The starting design is a 124-residue nanobody that sits against a bacterial HIT domain-containing protein, on a surface made mostly of loops.

Target sequence: MDCIFCKIIANEIPSTKVFDSERLIVIEDISAQAPTHLLVIPKKHYDSILDCDDDLFMTEAIAAARELSKKYKVDEKGFRLVINTNEEGGQTVFHLHMHIIGGRQLTGQMG

Starting nanobody sequence: QVQLVETGGGLVQPGGSLRLSCAASGFTGPALLQGWARQVPGKGLEWVSYILGNGKKRYQSSVKGRFTISRDNAKSTVYLQMNSLKPEDTAVYYCARLDGGSDSDGRIEYKLYWGQGTQVTVSS

Predicted complex (target, then binder):
């Protein structure tokens, strides 16, 4: 099975890229669940956070999330960061990615 | 079987207009993305414009303000209205559709479909 995020990184599938660095990209989710729904994606393929051996990825991902929260004006009202891991964690694409979700009232219910 | 069929290409003078149509058949469910890429002579494919499933539209910077993408779901057809055409818009235009669905393992499997292409030539 081909990885859609690897294809997006290679520009084989179009995306709206809002941040691009040596280690990661951030794109708008094609099936957005909120007015702001971004995906922070490492350029190297890891199936999940369990496989990620790059200690700097999470540092840079969080820094990008803070910067983008201001750009998308969700820093004051709030946003949520989510990493789904494996089937019961709700992971349906097996290339590590972190969601940034905001721009509306989110529920407090988890799962 | 699924199919995408482009129509509306042709020869037009600079400054002219064309409207491309992409008729879809055989697909089930909504598309994640529908749109247009073009093959400029001697170059690879480049994405021109697309509509997401939620109706959000995107345009390449070189065509923004001149091209308009639209969709008629009742006719299963996507349109590209091309105004103020320039010689550099000369290309074969392909419509494309991205689907996603769960496979037997519960993972999402993505498939990108292409039409046959239609020639657009902008020349004096």
């Amino acid at each position: 099975m081909d990885c859609i995020f690897c294809k997006i990184i290679a520009n084989e599938i179009p995306s709206t890229k809002v941040f691009d660095s040596e280690r990661l990209i951030v794109i708008e989710d094609i099936s957005a669940q909120a007015p702001t729904h971004l995906l922070v994606i490492p350029k190297k393929h890891y199936d999940s956070i369990l496989d990620c051996d790059d200690d700097l990825f999470m540092t840079e991902a969080i820094a990008a999330a803070r910067e983008l929260s201001k750009k998308y004006k969700v820093d004051e009202k709030g946003f949520r960061l989510v990493i789904n891991t494996n089937e019961e964690g709700g992971q349906t694409v097996f290339h590590l990615h972190m969601h940034i979700i905001g721009g509306r009232q989110l529920t407090g219910q988890m799962g | 079987q699924v199919q995408l069929v482009e129509t509306g290409g042709g020869l037009v003078q600079p400054g002219g207009s064309l409207r491309l149509s992409c008729a879809a058949s055989g697909f089930t469910g909504p598309a994640l993305l529908q749109g247009w890429a073009r093959q400029v002579p001697g170059k690879g494919l480049e994405w021109v414009s697309y509509i997401l499933g939620n109706g959000k539209k995107r345009y390449q910077s070189s065509v923004k303000g001149r091209f308009t993408i639209s969709r008629d779901n009742a006719k299963s057809t996507v349109y590209l209205q091309m105004n103020s055409l320039k010689p550099e818009d000369t290309a074969v235009y392909y419509c494309a559709r991205l689907d996603g669905g769960s496979d037997s393992d519960g993972r999402i499997e993505y498939k990108l479909y292409w039409g046959q292409g239609t020639q657009v030539t902008v020349s004096s």

All structures and binding effects described here come from computation, not measurement. Residues are numbered sequentially along each chain, not by an antibody scheme.

The binder's L33 (CDR1), W47 (framework) and Y50 (CDR2) gather around target P14, while L33 and L52 rest on target I30. The CDR2 residues K56 and R58 form salt bridges with target E28, and R58 also hydrogen-bonds to target T16. In CDR3, R107 lies against target F94, I108 pairs backbone to backbone with target T92, and Y110 covers target I4 and V93. Each new design is made from the best so far, called the baseline, and compared with it.

The first substitution, K111S, replaces a CDR3 lysine that has no lasting contact with the target. Relative to the start, it is predicted to benefit binding. The serine makes no lasting contact either, so the contacts do not explain the gain. K111S enters the baseline.

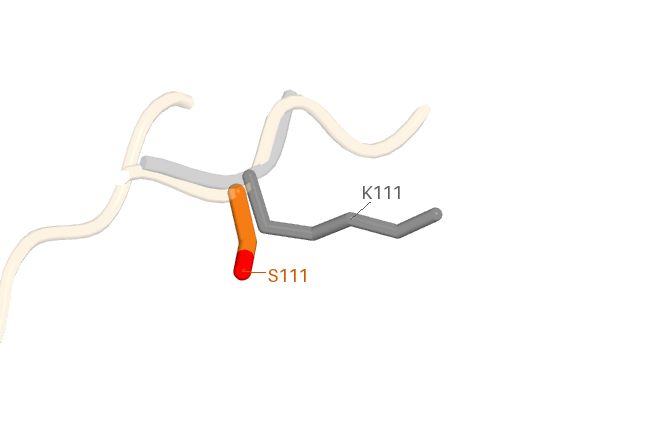
K111S is shown with the old side chain gray and the new one orange; target residues, blue in the close-ups, are too distant to appear here. Only one of the repeated predictions is pictured each time, with dashes for its possible hydrogen bonds; the text follows the consensus of the predictions, so the two can differ.

The next design combines Q34L, I108Q and Y110F. Q34 in CDR1 does not engage the target, whereas I108 holds target T92 and Y110 lies on target I4 and V93. The calculations predict weaker binding. Q108 keeps the backbone pairing, adds a hydrogen bond to T92 and reaches V93, F110 packs as the tyrosine does, and L34 remains unengaged. Added contacts thus need not make a better design, and no single substitution can be blamed. All three are dropped.

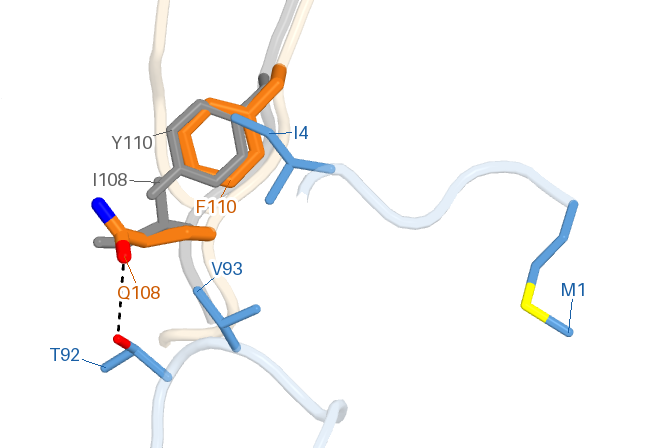
I108Q and Y110F are shown with target M1, I4, T92 and V93.

L33F, L52I and S111V alter the leucines on target P14 and I30, respectively, along with a serine that has no steady partner. Modelled binding is reduced. F33 spreads across target I13, P14 and I30, I52 stays on I30, and V111 finds no partner. Since hydrophobic contact survives, the cost may lie in side-chain shape, as isoleucine and valine both branch close to the backbone. The baseline stands.

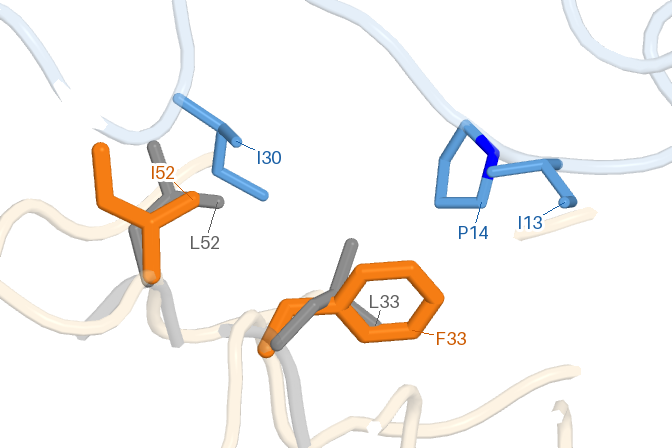
L33F and L52I are shown with target I13, P14 and I30.

D105N removes the charge from a CDR3 aspartate that only grazes target E87. The variant is classed as preserving predicted affinity. The asparagine grazes E87 in the same way, which suggests that any repulsion between the acids matters little. The substitution is not adopted.

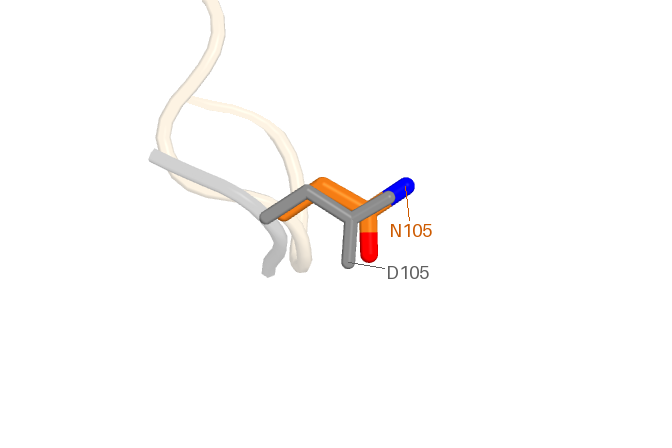
D105N is shown, with no target residue near enough to draw.

Y50V is then paired with D105N. In the baseline, Y50 rests on target P14 and hydrogen-bonds to the backbone of target S15, while D105 lies at the fringe near target E87. The pair is expected to be highly detrimental to binding. The nanobody can no longer be placed reliably, so no new contacts can be read. Because D105N alone is neutral, Y50V is the probable cause: valine has neither a ring to lay against proline nor a hydroxyl to offer the backbone. Neither change is kept.

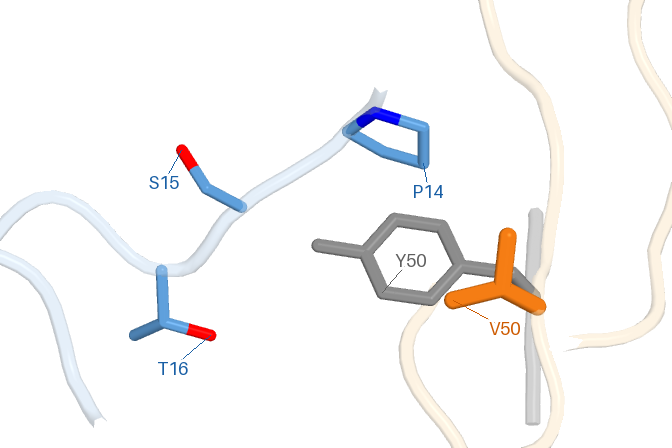
Y50V is shown with target P14, S15 and T16.

I108L moves the branch point of the side chain that lies on target T92. In the computed comparison, binding weakens. L108 retains the backbone bond and packs against both T92 and V93, but binder Y110 loses its own contact with V93. The leucine may be gaining surface at the expense of its aromatic neighbour. I108 stays.

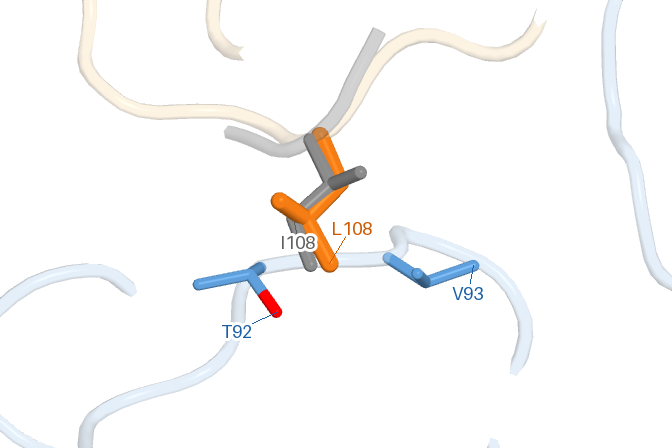
I108L is shown with target T92 and V93.

L33R puts arginine in place of the leucine on target P14. Predicted binding falls sharply, and no dependable pose emerges. A long, charged side chain is probably ill suited to the nonpolar patch around P14, where it would shed water with little in return. The baseline keeps its leucine.

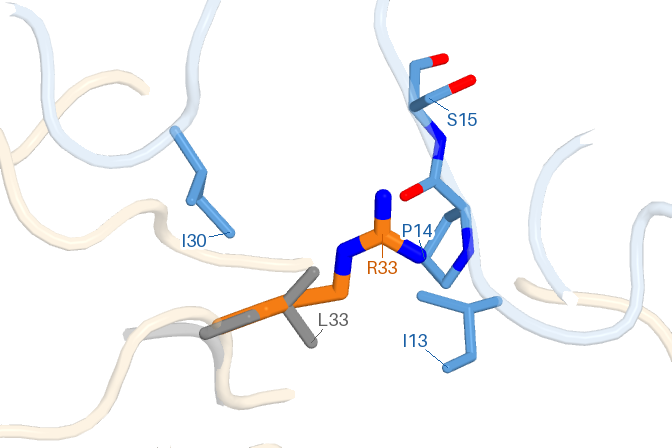
The L33R variant is laid onto the earlier design's pose, with target I13, P14, S15 and I30.

L33E and L52F together replace the leucines on target P14 and I30. The prediction marks this variant as affinity-lowering. The pose shifts, bringing E33 onto I30 and F52 onto target P14 and S15. Binder L98 gains contact with I30, and binder S102 hydrogen-bonds to target D29. However, Y50 loses its bond to S15, and R58 lets go of target T16 and E28. The new contacts apparently do not repay the loss of these CDR2 anchors, and the design is set aside.

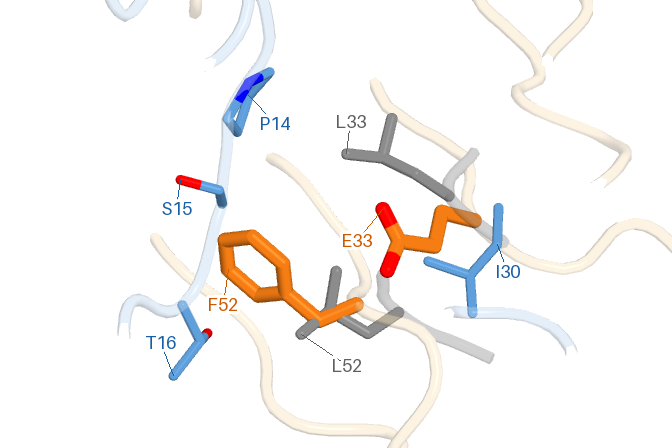
L52F and L33E are shown with the old binder laid onto the new pose, beside target P14, S15, T16 and I30.

L33W, L52M and K56N change the same leucines and a lysine that, in this baseline, only brushes target E28. The combination is predicted to be detrimental to binding. W33 spans target I13, P14 and I30, M52 remains on I30, and Y50 gains hydrogen bonds to target T16, while N56 has no stable partner. Bulk at 33, flexibility at 52 or lost positive charge near E28 could each contribute. None of the three is retained.

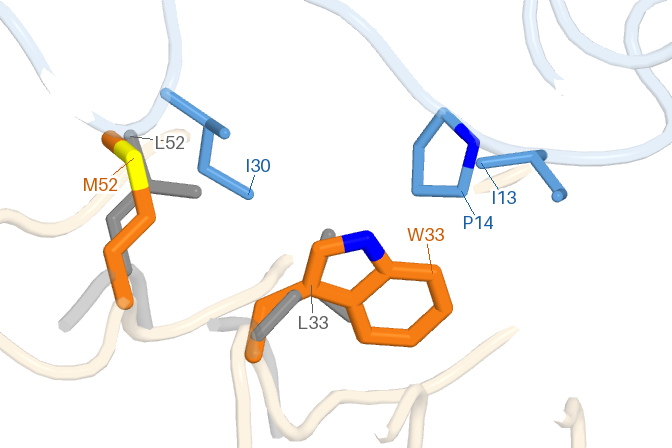
L33W and L52M are shown with target I13, P14 and I30.

The next design carries L32I, Y50T and R58H. L32 lies on target I30, Y50 engages target P14 and S15, and R58 bonds to target T16 and E28. The calculations predict much weaker binding and yield no trustworthy placement. Threonine lacks the reach of tyrosine, and the shorter, mostly neutral histidine is unlikely to reproduce arginine's salt bridge, although the individual effects cannot be separated. The baseline is unchanged.

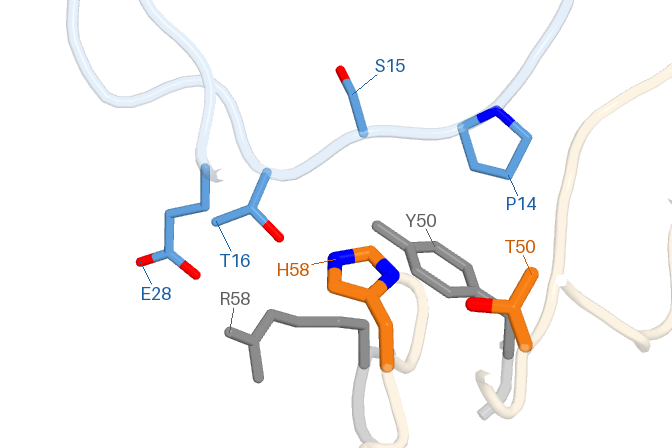
Y50T and R58H are shown with target P14, S15, T16 and E28.

S102L and D105S both fall in CDR3, where S102 has no regular partner and D105 skims target E87. Modelled binding improves. L102 now packs against target T92, which binder I108 also touches, while S105 remains marginal. Extra nonpolar contact with the threonine is a plausible reason, though neither substitution is tested alone. Both join the baseline.

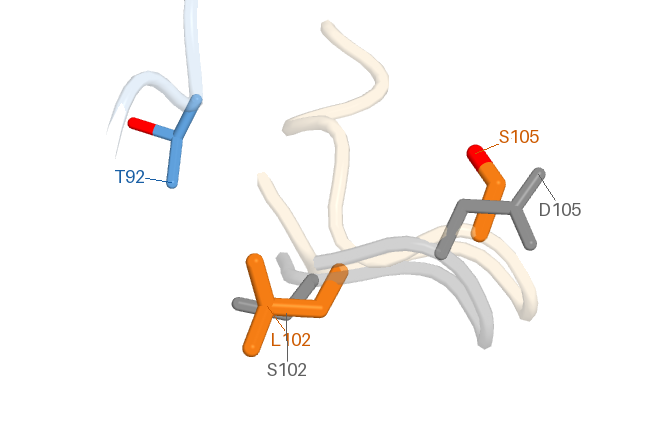
D105S and S102L are shown with target T92.

L52I and S111V return on this new background, in which L52 rests on target I30 and S111 lightly touches target M1. The variant is classed as lowering predicted affinity. I52 still meets I30, but V111 makes no steady contact and binder Y110 loses its packing on M1. Valine may disturb the adjoining stretch of CDR3, or isoleucine may fit I30 less well. Both are discarded.

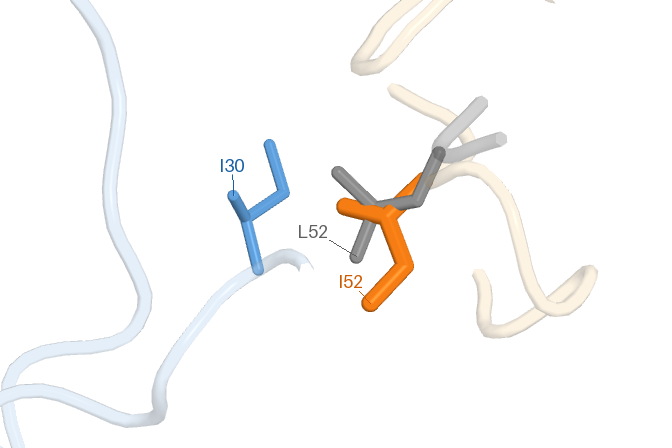
L52I is shown with target I30.

G100S, I108Q and Y110F alter a CDR3 glycine without a target partner, the isoleucine on target T92, and the tyrosine now spanning target M1, I4 and V93. Relative to the baseline, the set is expected to be neutral for binding. Q108 again adds a hydrogen bond to T92 and contact with V93, F110 preserves the ring's packing, and S100 stays unengaged. The different result with Q34L earlier may reflect either the third substitution or the changed background. The baseline is retained.

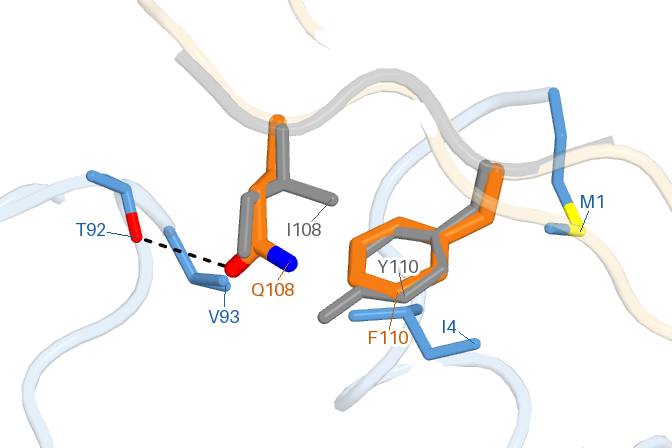
Y110F and I108Q are shown with target M1, I4, T92 and V93.

G53L, G101E and Y110F replace two glycines with no steady contacts, in CDR2 and CDR3, and the same tyrosine on target M1, I4 and V93. In the computed comparison, binding strengthens. F110 keeps that packing and adds a backbone-to-backbone hydrogen bond with M1, and binder Y50 gains a bond to the backbone of target T16. L53 and E101 do not engage the target, but replacing flexible glycines may help set the loops. Credit belongs to the group, and all three are carried forward.

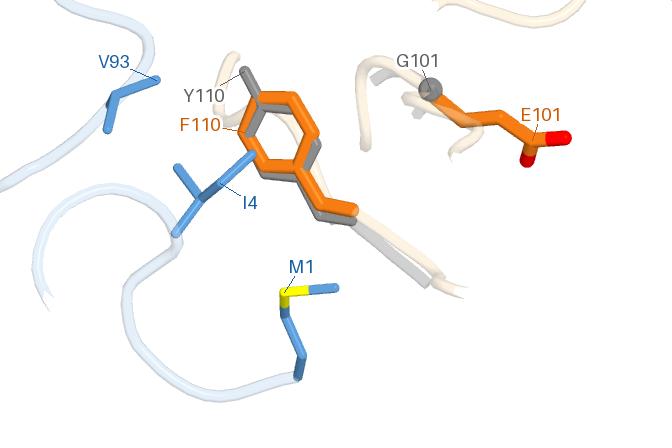
Y110F and G101E are shown with target M1, I4 and V93.

Y50T is next combined with R107G. Y50 by now packs against target P14 and S15 and hydrogen-bonds to S15 and T16, while R107 lies along target F94. Predicted binding is greatly reduced, and the model settles on no reliable pose. This agrees with the earlier designs bearing a small residue at 50, though removing the side chain on F94 may add to the cost. Both substitutions are rejected.

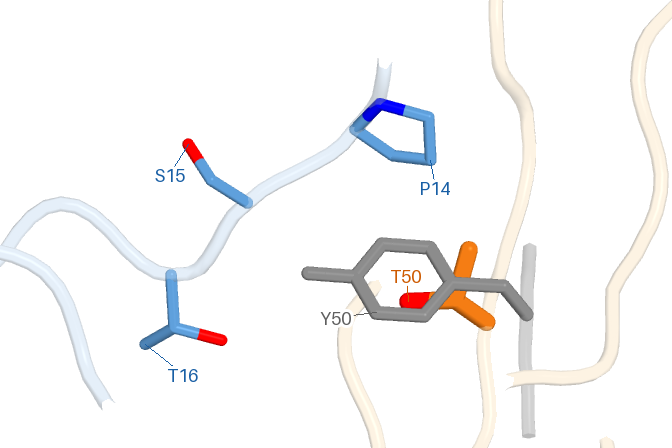
Y50T is shown with target P14, S15 and T16.

Y50I changes only that tyrosine, with its hold on target P14, S15 and T16. The prediction marks the variant as affinity-lowering. I50 still touches P14 but loses the contacts with S15 and T16, and binder L33 takes over from L32 on target I30. Isoleucine may offer enough nonpolar bulk to keep a pose where valine and threonine do not, yet it cannot supply tyrosine's hydrogen bonds. Y50 remains.

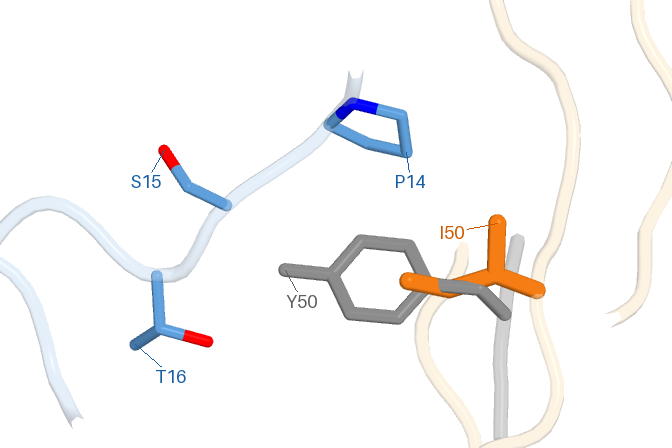
Y50I is shown with target P14, S15 and T16.

L102I, I108L and S111T exchange the residues on target T92 for their isomers and add a methyl group to the serine near target M1. They are predicted to be strongly detrimental to binding. I102 and L108 still meet T92, and L108 also reaches target V93, but T111 has no steady contact and binder F110 loses its backbone bond with M1. As with I108L alone, a contact at position 110 suffers, suggesting that these CDR3 residues fit as a unit, although the contacts hardly explain so large an effect. The baseline stands.

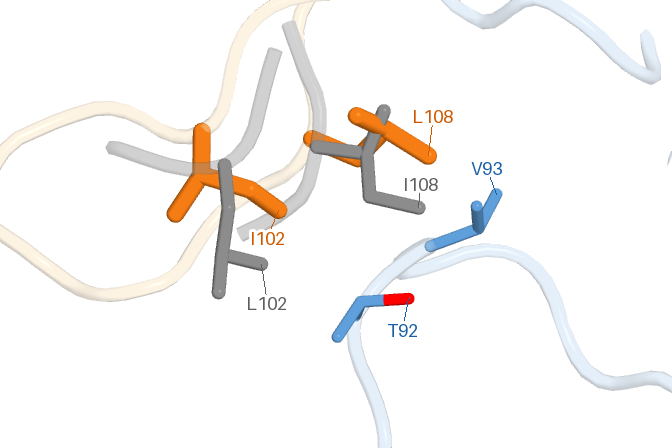
I108L and L102I are shown with target T92 and V93.

The best design overall carries G53L, G101E, S102L, D105S, Y110F and K111S. Its predicted binding is far better than that of the start, and its interface is modelled with confidence.

Final nanobody sequence: QVQLVETGGGLVQPGGSLRLSCAASGFTGPALLQGWARQVPGKGLEWVSYILLNGKKRYQSSVKGRFTISRDNAKSTVYLQMNSLKPEDTAVYYCARLDGELDSSGRIEFSLYWGQGTQVTVSS

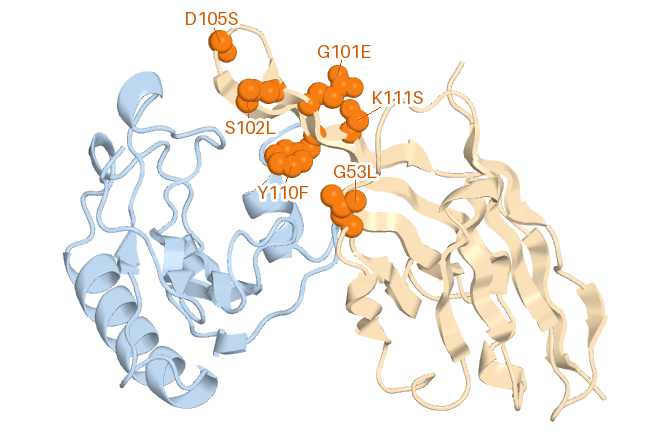
The final complex is shown with the target pale blue, the binder pale orange and the side chains that differ from the start as orange spheres.

The predictions favor a binder that holds two regions of this target. Around target P14, they favor tyrosine at binder position 50, with a ring for packing and a hydroxyl for the S15 and T16 stretch. Leucines at 32, 33 and 52, together with W47, cover target P14 and I30, while K56 and R58 supply positive charge for target E28. Designs with a smaller residue at 50, or a charged or aromatic one at 33, all fare worse, though many carry other changes too.

In the second region, the predictions favor leucine at 102 and isoleucine at 108 against target T92, with the backbone pairing intact, R107 along target F94, and an aromatic ring at 110 over target M1, I4 and V93. That ring appears not to need a hydroxyl. Serine is preferred at 111, while leucine at 108 is best avoided, as, less certainly, are valine or threonine at 111 and isoleucine at 52. In both regions, a new contact is a poor trade when it displaces an established one.